# Reading the interface between a minibinder and a DUF2240 protein

The target is an archaeal protein of the DUF2240 family, or possibly one domain of it.

Target sequence: MPYYTNDLRRLLSYLYKVCKGKSNLMPYDCVKNFLLSPLGYGMSKEDFEEVLREASERGLITEVEIKERRFIKLLFDISSYEVKEKPELRKYTDIGYEIERIIQRVTNEDINKIRKKISKIAVDLGLYYPVAAYVLAKHYGIDVSEFEHELWNMLSKT

The starting binder has 79 residues: EEEEEDEEEEEEEEEMAEEELELIVNLFFPNPSYPPNELIKNFKKFVKKNPGFSASLDFELFKKVLDFLPEAAKKILEQ

Here is the predicted structure of the unmutated complex.
Amino acid sequence: MPYYTNDLRRLLSYLYKVCKGKSNLMPYDCVKNFLLSPLGYGMSKEDFEEVLREASERGLITEVEIKERRFIKLLFDISSYEVKEKPELRKYTDIGYEIERIIQRVTNEDINKIRKKISKIAVDLGLYYPVAAYVLAKHYGIDVSEFEHELWNMLSKT
Amino acid sequence: EEEEEDEEEEEEEEEMAEEELELIVNLFFPNPSYPPNELIKNFKKFVKKNPGFSASLDFELFKKVLDFLPEAAKKILEQ
Repeated sequence: MPYYTNDLRRLLSYLYKVCKGKSNLMPYDCVKNFLLSPLGYGMSKEDFEEVLREASERGLITEVEIKERRFIKLLFDISSYEVKEKPELRKYTDIGYEIERIIQRVTNEDINKIRKKISKIAVDLGLYYPVAAYVLAKHYGIDVSEFEHELWNMLSKT
Repeated sequence: EEEEEDEEEEEEEEEMAEEELELIVNLFFPNPSYPPNELIKNFKKFVKKNPGFSASLDFELFKKVLDFLPEAAKKILEQ
């Protein structure tokens, strides 16, 4: 599963606001156009379809047709996931990559050496790779607290 | 007048934190039989020093655990 469930909830709550949703319904075409648009999320058609499939499989949405128009119905408490700004929708493996880049910028070490150190920590401690990357960054005294919520979402998903 | 009963109840509440500790350890260590026993031991000490740990893991508690991991793993990182 490439997306975190709480990222999907925040995305859907944002789309509900952008698409002027009412009664937990938002127009399918508005959602599709915003997710595909470069001014929105710039998704490929494949990623757009995957987001909707994953959200549906996790019980977050269902599709409804009313008077021959397609709508997306939200099946969770929208108000608990409201965001002020356009939320990022990150894939499961991107956290480790982002932390690698930060470590490289701060230390000027070769990226392959950084990856070997992260992998050793992951194997020796039995950690997920993004968590091991976080541990290495903290060992170097680098502030990676911005990833705490992303790691929480990764580790707490079903 | 027996104050001892109240003290025993407090001690029982502190010992219930071990189930909470196992939930948190399983969240961070996807194979619990794999992490070094020393990390788990140090993590248990951390939980006991922070008596606000609850059976349900929340984001604030999760942040404290993330800050603990580098300290608990210091011996391994220095190799």

The site on the target is mostly helical. One stretch carries Ile121 and Leu125 and leads into the loop Gly126–Tyr128, the next carries Tyr134, Lys138 and His139, and another presents Glu148, Trp152 and Leu155.

Every structure and every effect on binding described here is computed, not measured. Each variant is made from the best design so far, called the reference, and compared with it.

## The binder's first and third helices

Problem: What does Asn26→His, in the binder's first helix, do to binding?

Solution: Predicted binding is stronger, and the variant becomes the reference. Neither side chain has a steady target contact, so the effect is probably indirect. Binder Phe28 gains the target's Trp152 and binder Phe29 gains its Val131 and Leu155, while binder Leu27 and Leu57 lose Leu155 and Trp152, respectively.

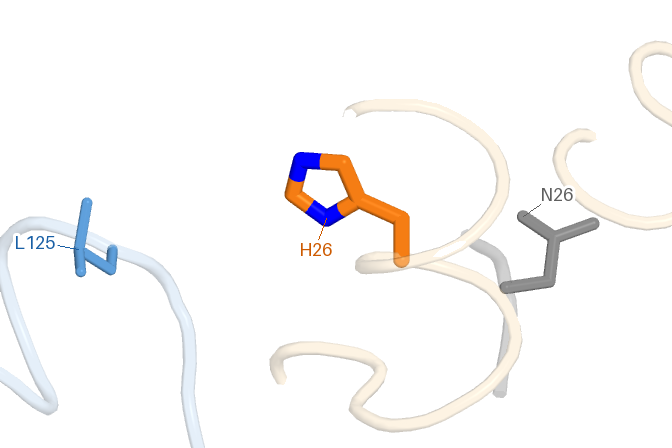
Asn26→His, with the old side chain in gray, the new one in orange and the target's Leu125 in blue. The close-ups each come from a single predicted structure, whose polar contacts are dashed; a bond that most other predictions lack is treated as absent in the text.

Problem: How does the binder respond to Pro70→Glu in its third helix?

Solution: Predicted affinity is higher, and Glu70 joins His26 in the reference. Proline lay against the target's Lys138. Glutamate keeps that contact, adds target His139 and hydrogen-bonds to its backbone. An acidic side chain plausibly suits these neighbors, and removing proline may also relax the helix.

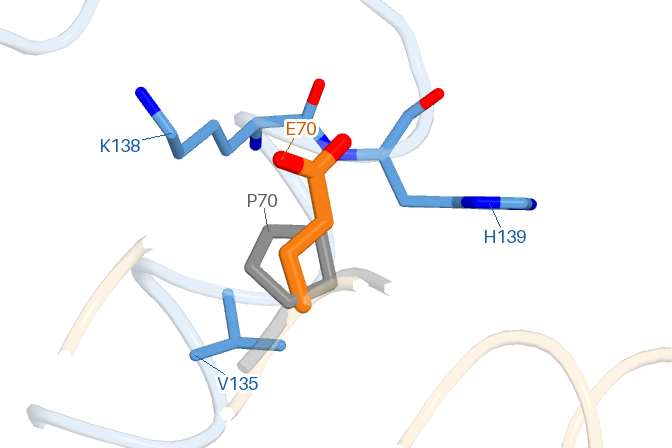
Pro70→Glu beside the target's Val135, Lys138 and His139.

Problem: What follows from Phe28→Ala in the binder's first helix?

Solution: Predicted binding is weaker, so Phe28 stays. Its ring rested on the target's Leu155, whereas alanine only grazes target Tyr128. Lost nonpolar contact is a likely cause.

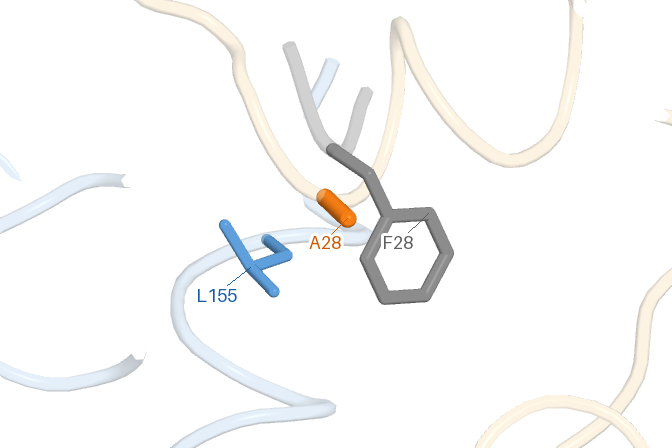
Phe28→Ala with the target's Leu155.

Problem: Phe62→Tyr adds a hydroxyl to a ring in the binder's third helix. What is the effect?

Solution: The variant has lower predicted affinity and is set aside. Both rings meet the target's Leu151, Trp152 and Leu155, but tyrosine loses the contact with its Glu148. A polar hydroxyl may be hard to accommodate beside this hydrophobic patch.

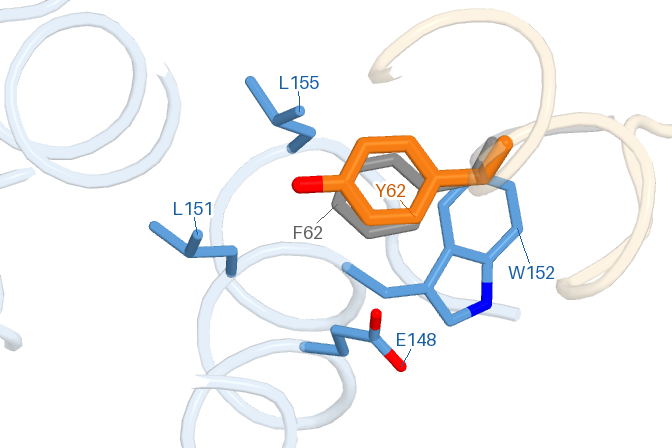
Phe62→Tyr among the target's Glu148, Leu151, Trp152 and Leu155.

Problem: One turn along the same helix, how does Leu66→Tyr fare?

Solution: Binding is predicted to be weaker, and leucine remains. Tyrosine keeps leucine's contact with target Tyr134 and adds Lys138, but binder Phe59 comes away from target Trp152. The bulky, rigid ring may shift the way the helix sits.

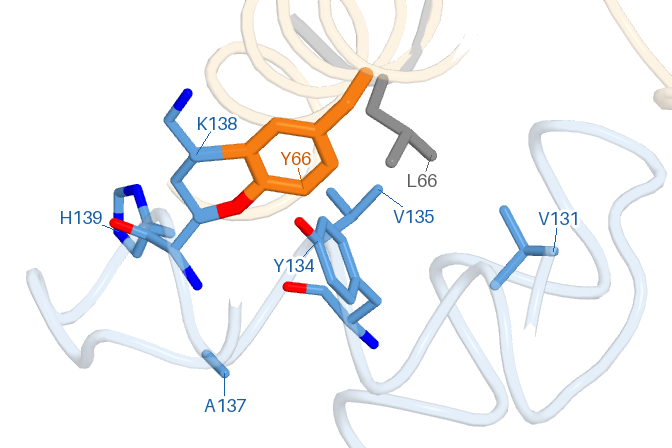
Leu66→Tyr with target residues including Val131, Tyr134 and Lys138.

Problem: What happens with Pro30→Met/Phe62→Ile, in a binder loop and the third helix?

Solution: Predicted affinity is lower, and neither mutation is kept. Met30 preserves proline's contact with target Tyr128 and adds a hydrogen bond between its backbone and that of target Gly126. Ile62 retains only Trp152 from the patch that phenylalanine covered. That loss is a plausible cause, though the two effects cannot be separated.

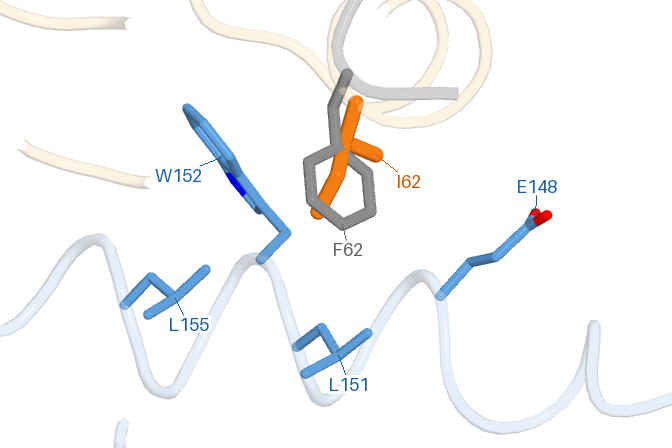
Phe62→Ile facing the target's Glu148, Leu151, Trp152 and Leu155.

## Around the target's Trp152 and Leu125

Problem: Asp58→Leu removes a charge from the loop before the binder's third helix. How does binding respond?

Solution: Predicted binding is far weaker, so Asp58 is retained. Leucine settles against target Trp152, which aspartate only brushed, while binder Pro35 loses target Leu125 and binder Phe62 loses target Glu148. These changes hardly explain so large a drop. Aspartate may help shape the loop.

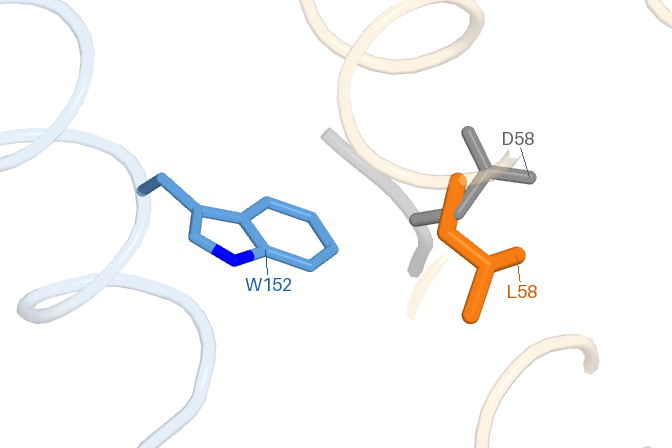
Asp58→Leu next to the target's Trp152.

Problem: What comes of Leu27→Phe/Ile76→Val, in the binder's first and third helices?

Solution: Predicted affinity is far higher, and both mutations enter the reference. Leu27 only skimmed the target's Tyr128 and Leu155, but Phe27 lies against its Trp152, Leu155 and Ser156. Val76 keeps isoleucine's contacts with target Lys120, Asp124 and Leu125 and adds Ile121. A broad ring plausibly suits the surface beside Trp152, although this variant cannot assign the credit to either mutation.

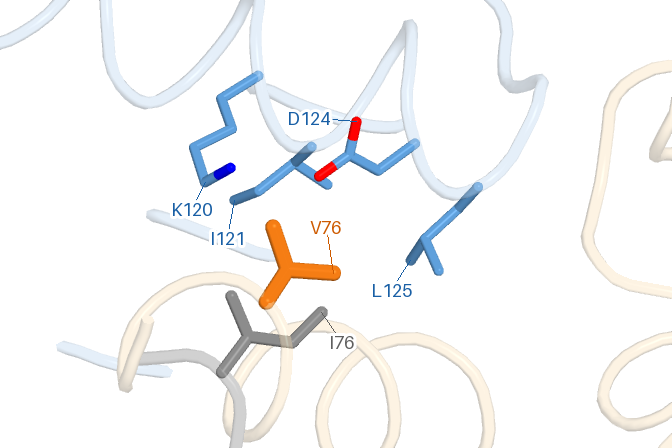
Ile76→Val with the target's Lys120, Ile121, Asp124 and Leu125.

Problem: How does Pro36→Lys, in the loop before the binder's second helix, compare?

Solution: It gives weaker predicted binding and is dropped. Proline lightly touched target Asp124, and lysine finds no lasting partner despite carrying the opposite charge to that aspartate. Proline's stiffness may have helped to hold the loop in place.

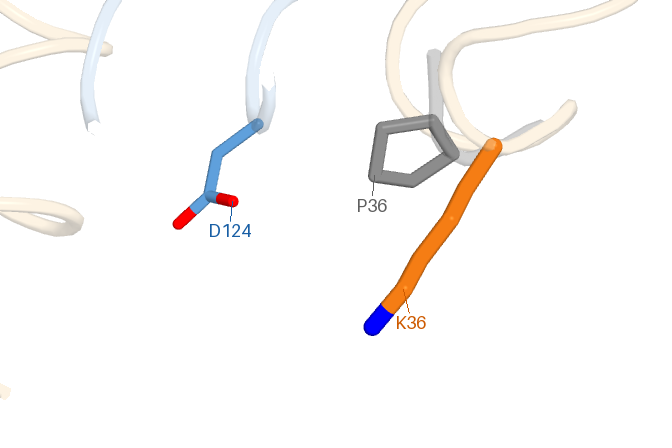
Pro36→Lys and the target's Asp124.

Problem: Leu39→Phe/Leu57→Phe puts rings in the binder's second helix and a loop. What results?

Solution: Predicted affinity is lower, so both leucines stay. The partners are unchanged, target Leu125 for position 39 and Trp152 for position 57, while binder Leu77 loses target Leu136. The added bulk reaches nothing new and may disturb the fit.

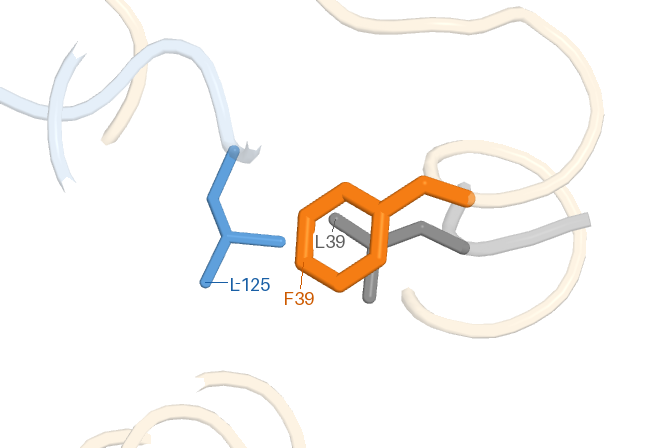
Leu39→Phe beside the target's Leu125.

Problem: What is the effect of Phe29→Ser, in the loop after the binder's first helix?

Solution: Binding is predicted to be much weaker, and the reference stands. Phenylalanine sat against target Leu127, whereas serine hydrogen-bonds to the backbone of target Gly126. Nearby binder residues gain contacts with this target loop, and binder Pro35 loses target Leu125. The new interactions apparently cannot replace the ring's hydrophobic packing.

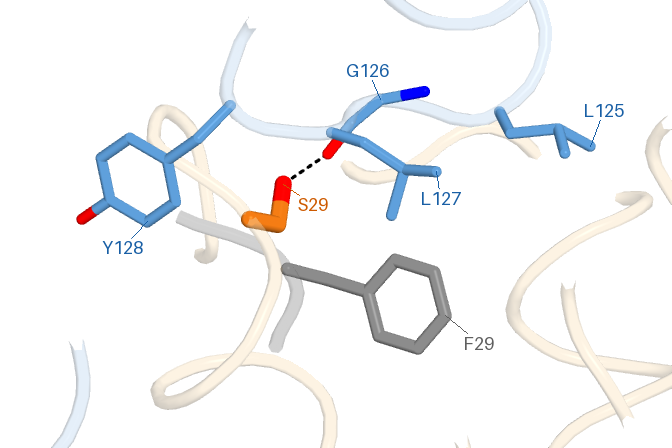
Phe29→Ser along the target's Leu125, Gly126, Leu127 and Tyr128.

Problem: How does the binder fare with Leu39→Asn/Leu66→Lys in its second and third helices?

Solution: Predicted affinity is far lower, and the pair is discarded. The leucines contacted target Leu125 and Tyr134, respectively. The variant cannot be placed reliably on the target, so its contacts are unknown. Burying polar or charged groups is costly, which may matter at either position.

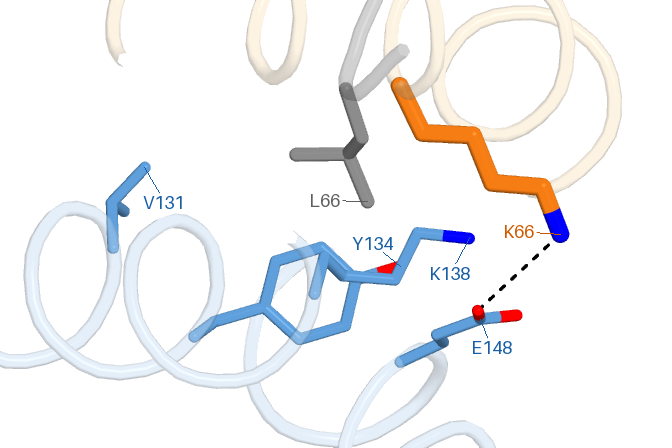
Leu66→Lys with the target's Val131, Tyr134, Lys138 and Glu148.

## Where the binder's first helix meets its loop

Problem: What does Phe27→Ala/Leu39→Phe do in the binder's first and second helices?

Solution: Predicted binding becomes far weaker, leaving the reference unchanged. Alanine trades the ring's packing against target Trp152, Leu155 and Ser156 for glancing contacts with Tyr128, Leu155 and Thr158. Phe39 meets target Leu125 as leucine did. The contacts point toward position 27, but this pair alone cannot establish that.

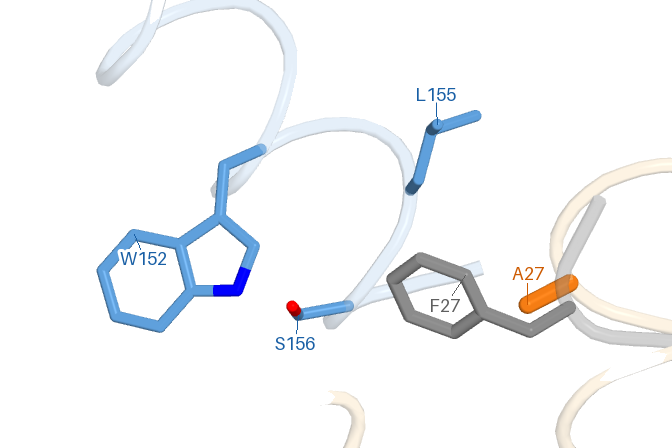
Phe27→Ala opposite the target's Trp152, Leu155 and Ser156.

Problem: Phe28→Leu/Phe29→Arg alters the junction of the binder's first helix and loop. What happens?

Solution: The variant has much lower predicted affinity and is not kept. Position 28 now touches the target only lightly with either side chain. Arg29 lies against target Gly126 instead of Leu127, and binder Glu70 loses its hydrogen bond to target His139. As with serine, losing the ring at 29 may be responsible, though Leu28 could contribute.

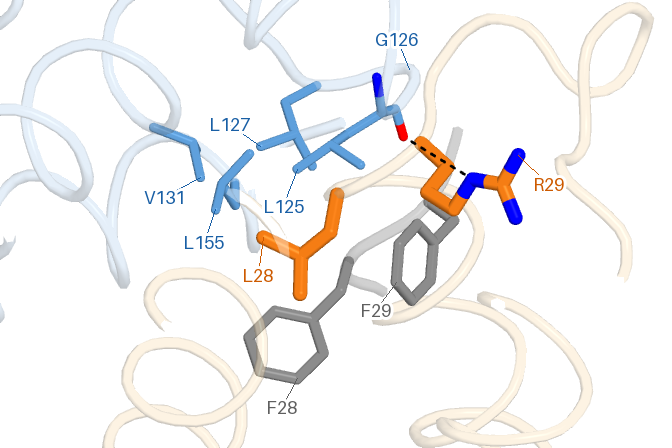
Phe28→Leu/Phe29→Arg near the target's Leu125, Gly126, Leu127, Val131 and Leu155.

Problem: What about Phe27→Ala/Lys74→Ala, in the binder's first and third helices?

Solution: Predicted binding is far weaker, and neither alanine is adopted. Ala27 gives up the ring's contacts and merely brushes target Tyr128 and Leu155. Ala74 scarcely reaches target His139, where lysine rested. Both mutations remove packing, so either could contribute.

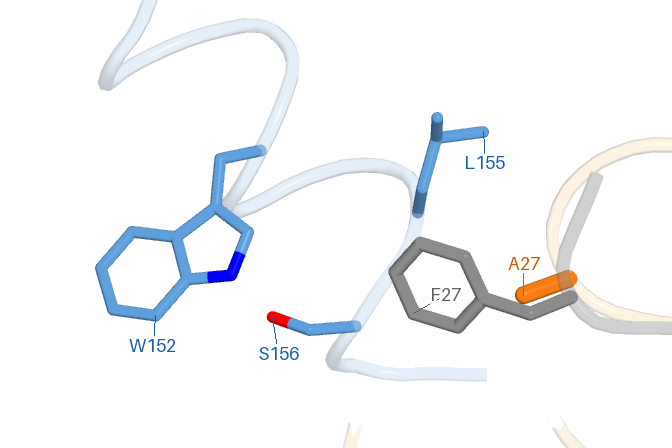
Phe27→Ala shown with the target's Trp152, Leu155 and Ser156.

Problem: What does the binder mutation Phe27→Ala do by itself?

Solution: Predicted affinity is far lower, so Phe27 stays. Packing against target Trp152, Leu155 and Ser156 again gives way to faint contacts, and binder Leu77 loses target Leu136. A new backbone hydrogen bond from binder Leu57 to target Trp152 evidently does not compensate. Removing the ring is enough for a large loss without either accompanying mutation.

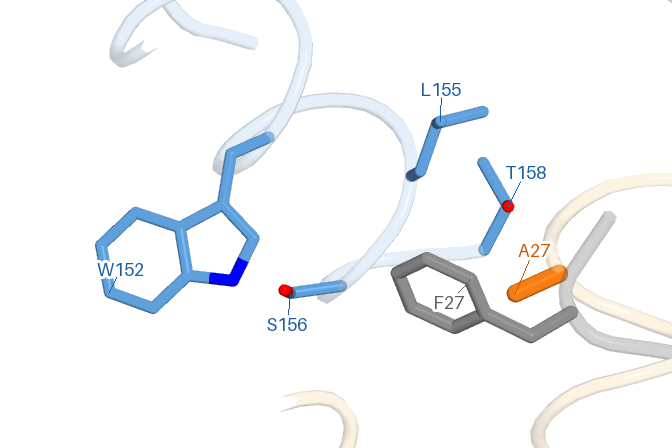
Phe27→Ala with the target's Trp152, Leu155, Ser156 and Thr158.

## The binder's third helix and the preceding loop

Problem: How does Asp58→Ser/Ala73→Ser, in this loop and helix, affect binding?

Solution: Predicted binding is weaker, and the reference holds. Position 58 still grazes target Trp152 and position 73 still meets target Ile121, but binder Glu70 loses its hydrogen bond to target His139. A hydroxyl may suit Ile121 poorly, or the loop may again miss its aspartate.

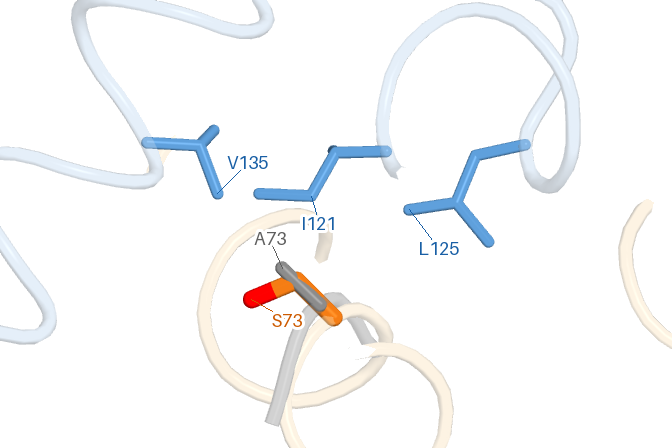
Ala73→Ser among the target's Ile121, Leu125 and Val135.

Problem: What follows from Leu66→Met in the binder's third helix?

Solution: Predicted affinity is about the same, and Leu66 is retained. Methionine keeps the contact with target Tyr134 and adds Val131 and Lys138, while binder Leu77 loses target Leu136. A flexible nonpolar chain seems to fit where tyrosine did not, though its extra contacts bring no clear gain.

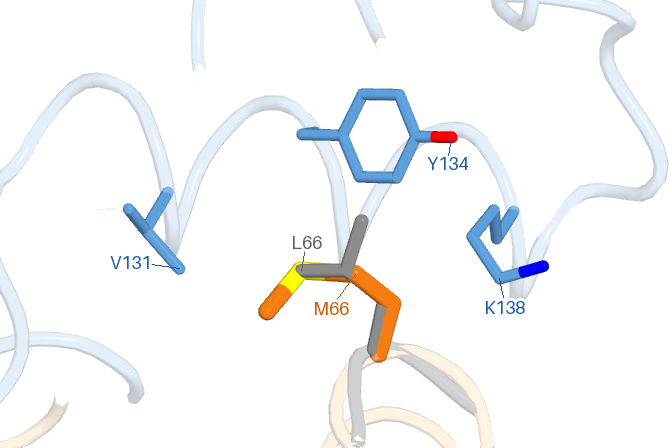
Leu66→Met beside the target's Val131, Tyr134 and Lys138.

## The whole interface

The best design carries Asn26→His/Leu27→Phe/Pro70→Glu/Ile76→Val. Its predicted binding is far stronger than that of the starting binder, and its interface is modelled with confidence.

Final sequence: EEEEEDEEEEEEEEEMAEEELELIVHFFFPNPSYPPNELIKNFKKFVKKNPGFSASLDFELFKKVLDFLEEAAKKVLEQ

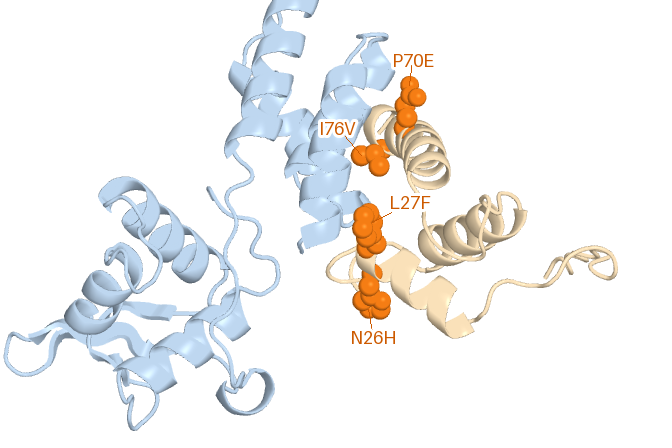
The final complex, with the target in pale blue, the binder in pale orange and the side chains that differ from the start as orange spheres.

The predictions favor aromatic packing around the target's Trp152 and Leu155, supplied by binder Phe27 and Phe62, with Leu57 and Phe59 alongside. They also favor binder Phe29 against target Leu127, and leucine or methionine at binder position 66 against target Tyr134. The target's Ile121 and Leu125 are covered by nonpolar binder residues including Leu39, Ala73, Val76 and Leu77, although valine's own contribution is untested. At the target's Lys138 and His139, glutamate is preferred to proline at binder position 70, next to a salt bridge from binder Asp67 to Lys138.

In the binder, the predictions argue against small side chains at 27, 28 and 29, tyrosine at 62 or 66, and making 39 and 66 polar together. They also favor keeping His26, Pro36 and Asp58, even though these residues make little or no direct contact with the target.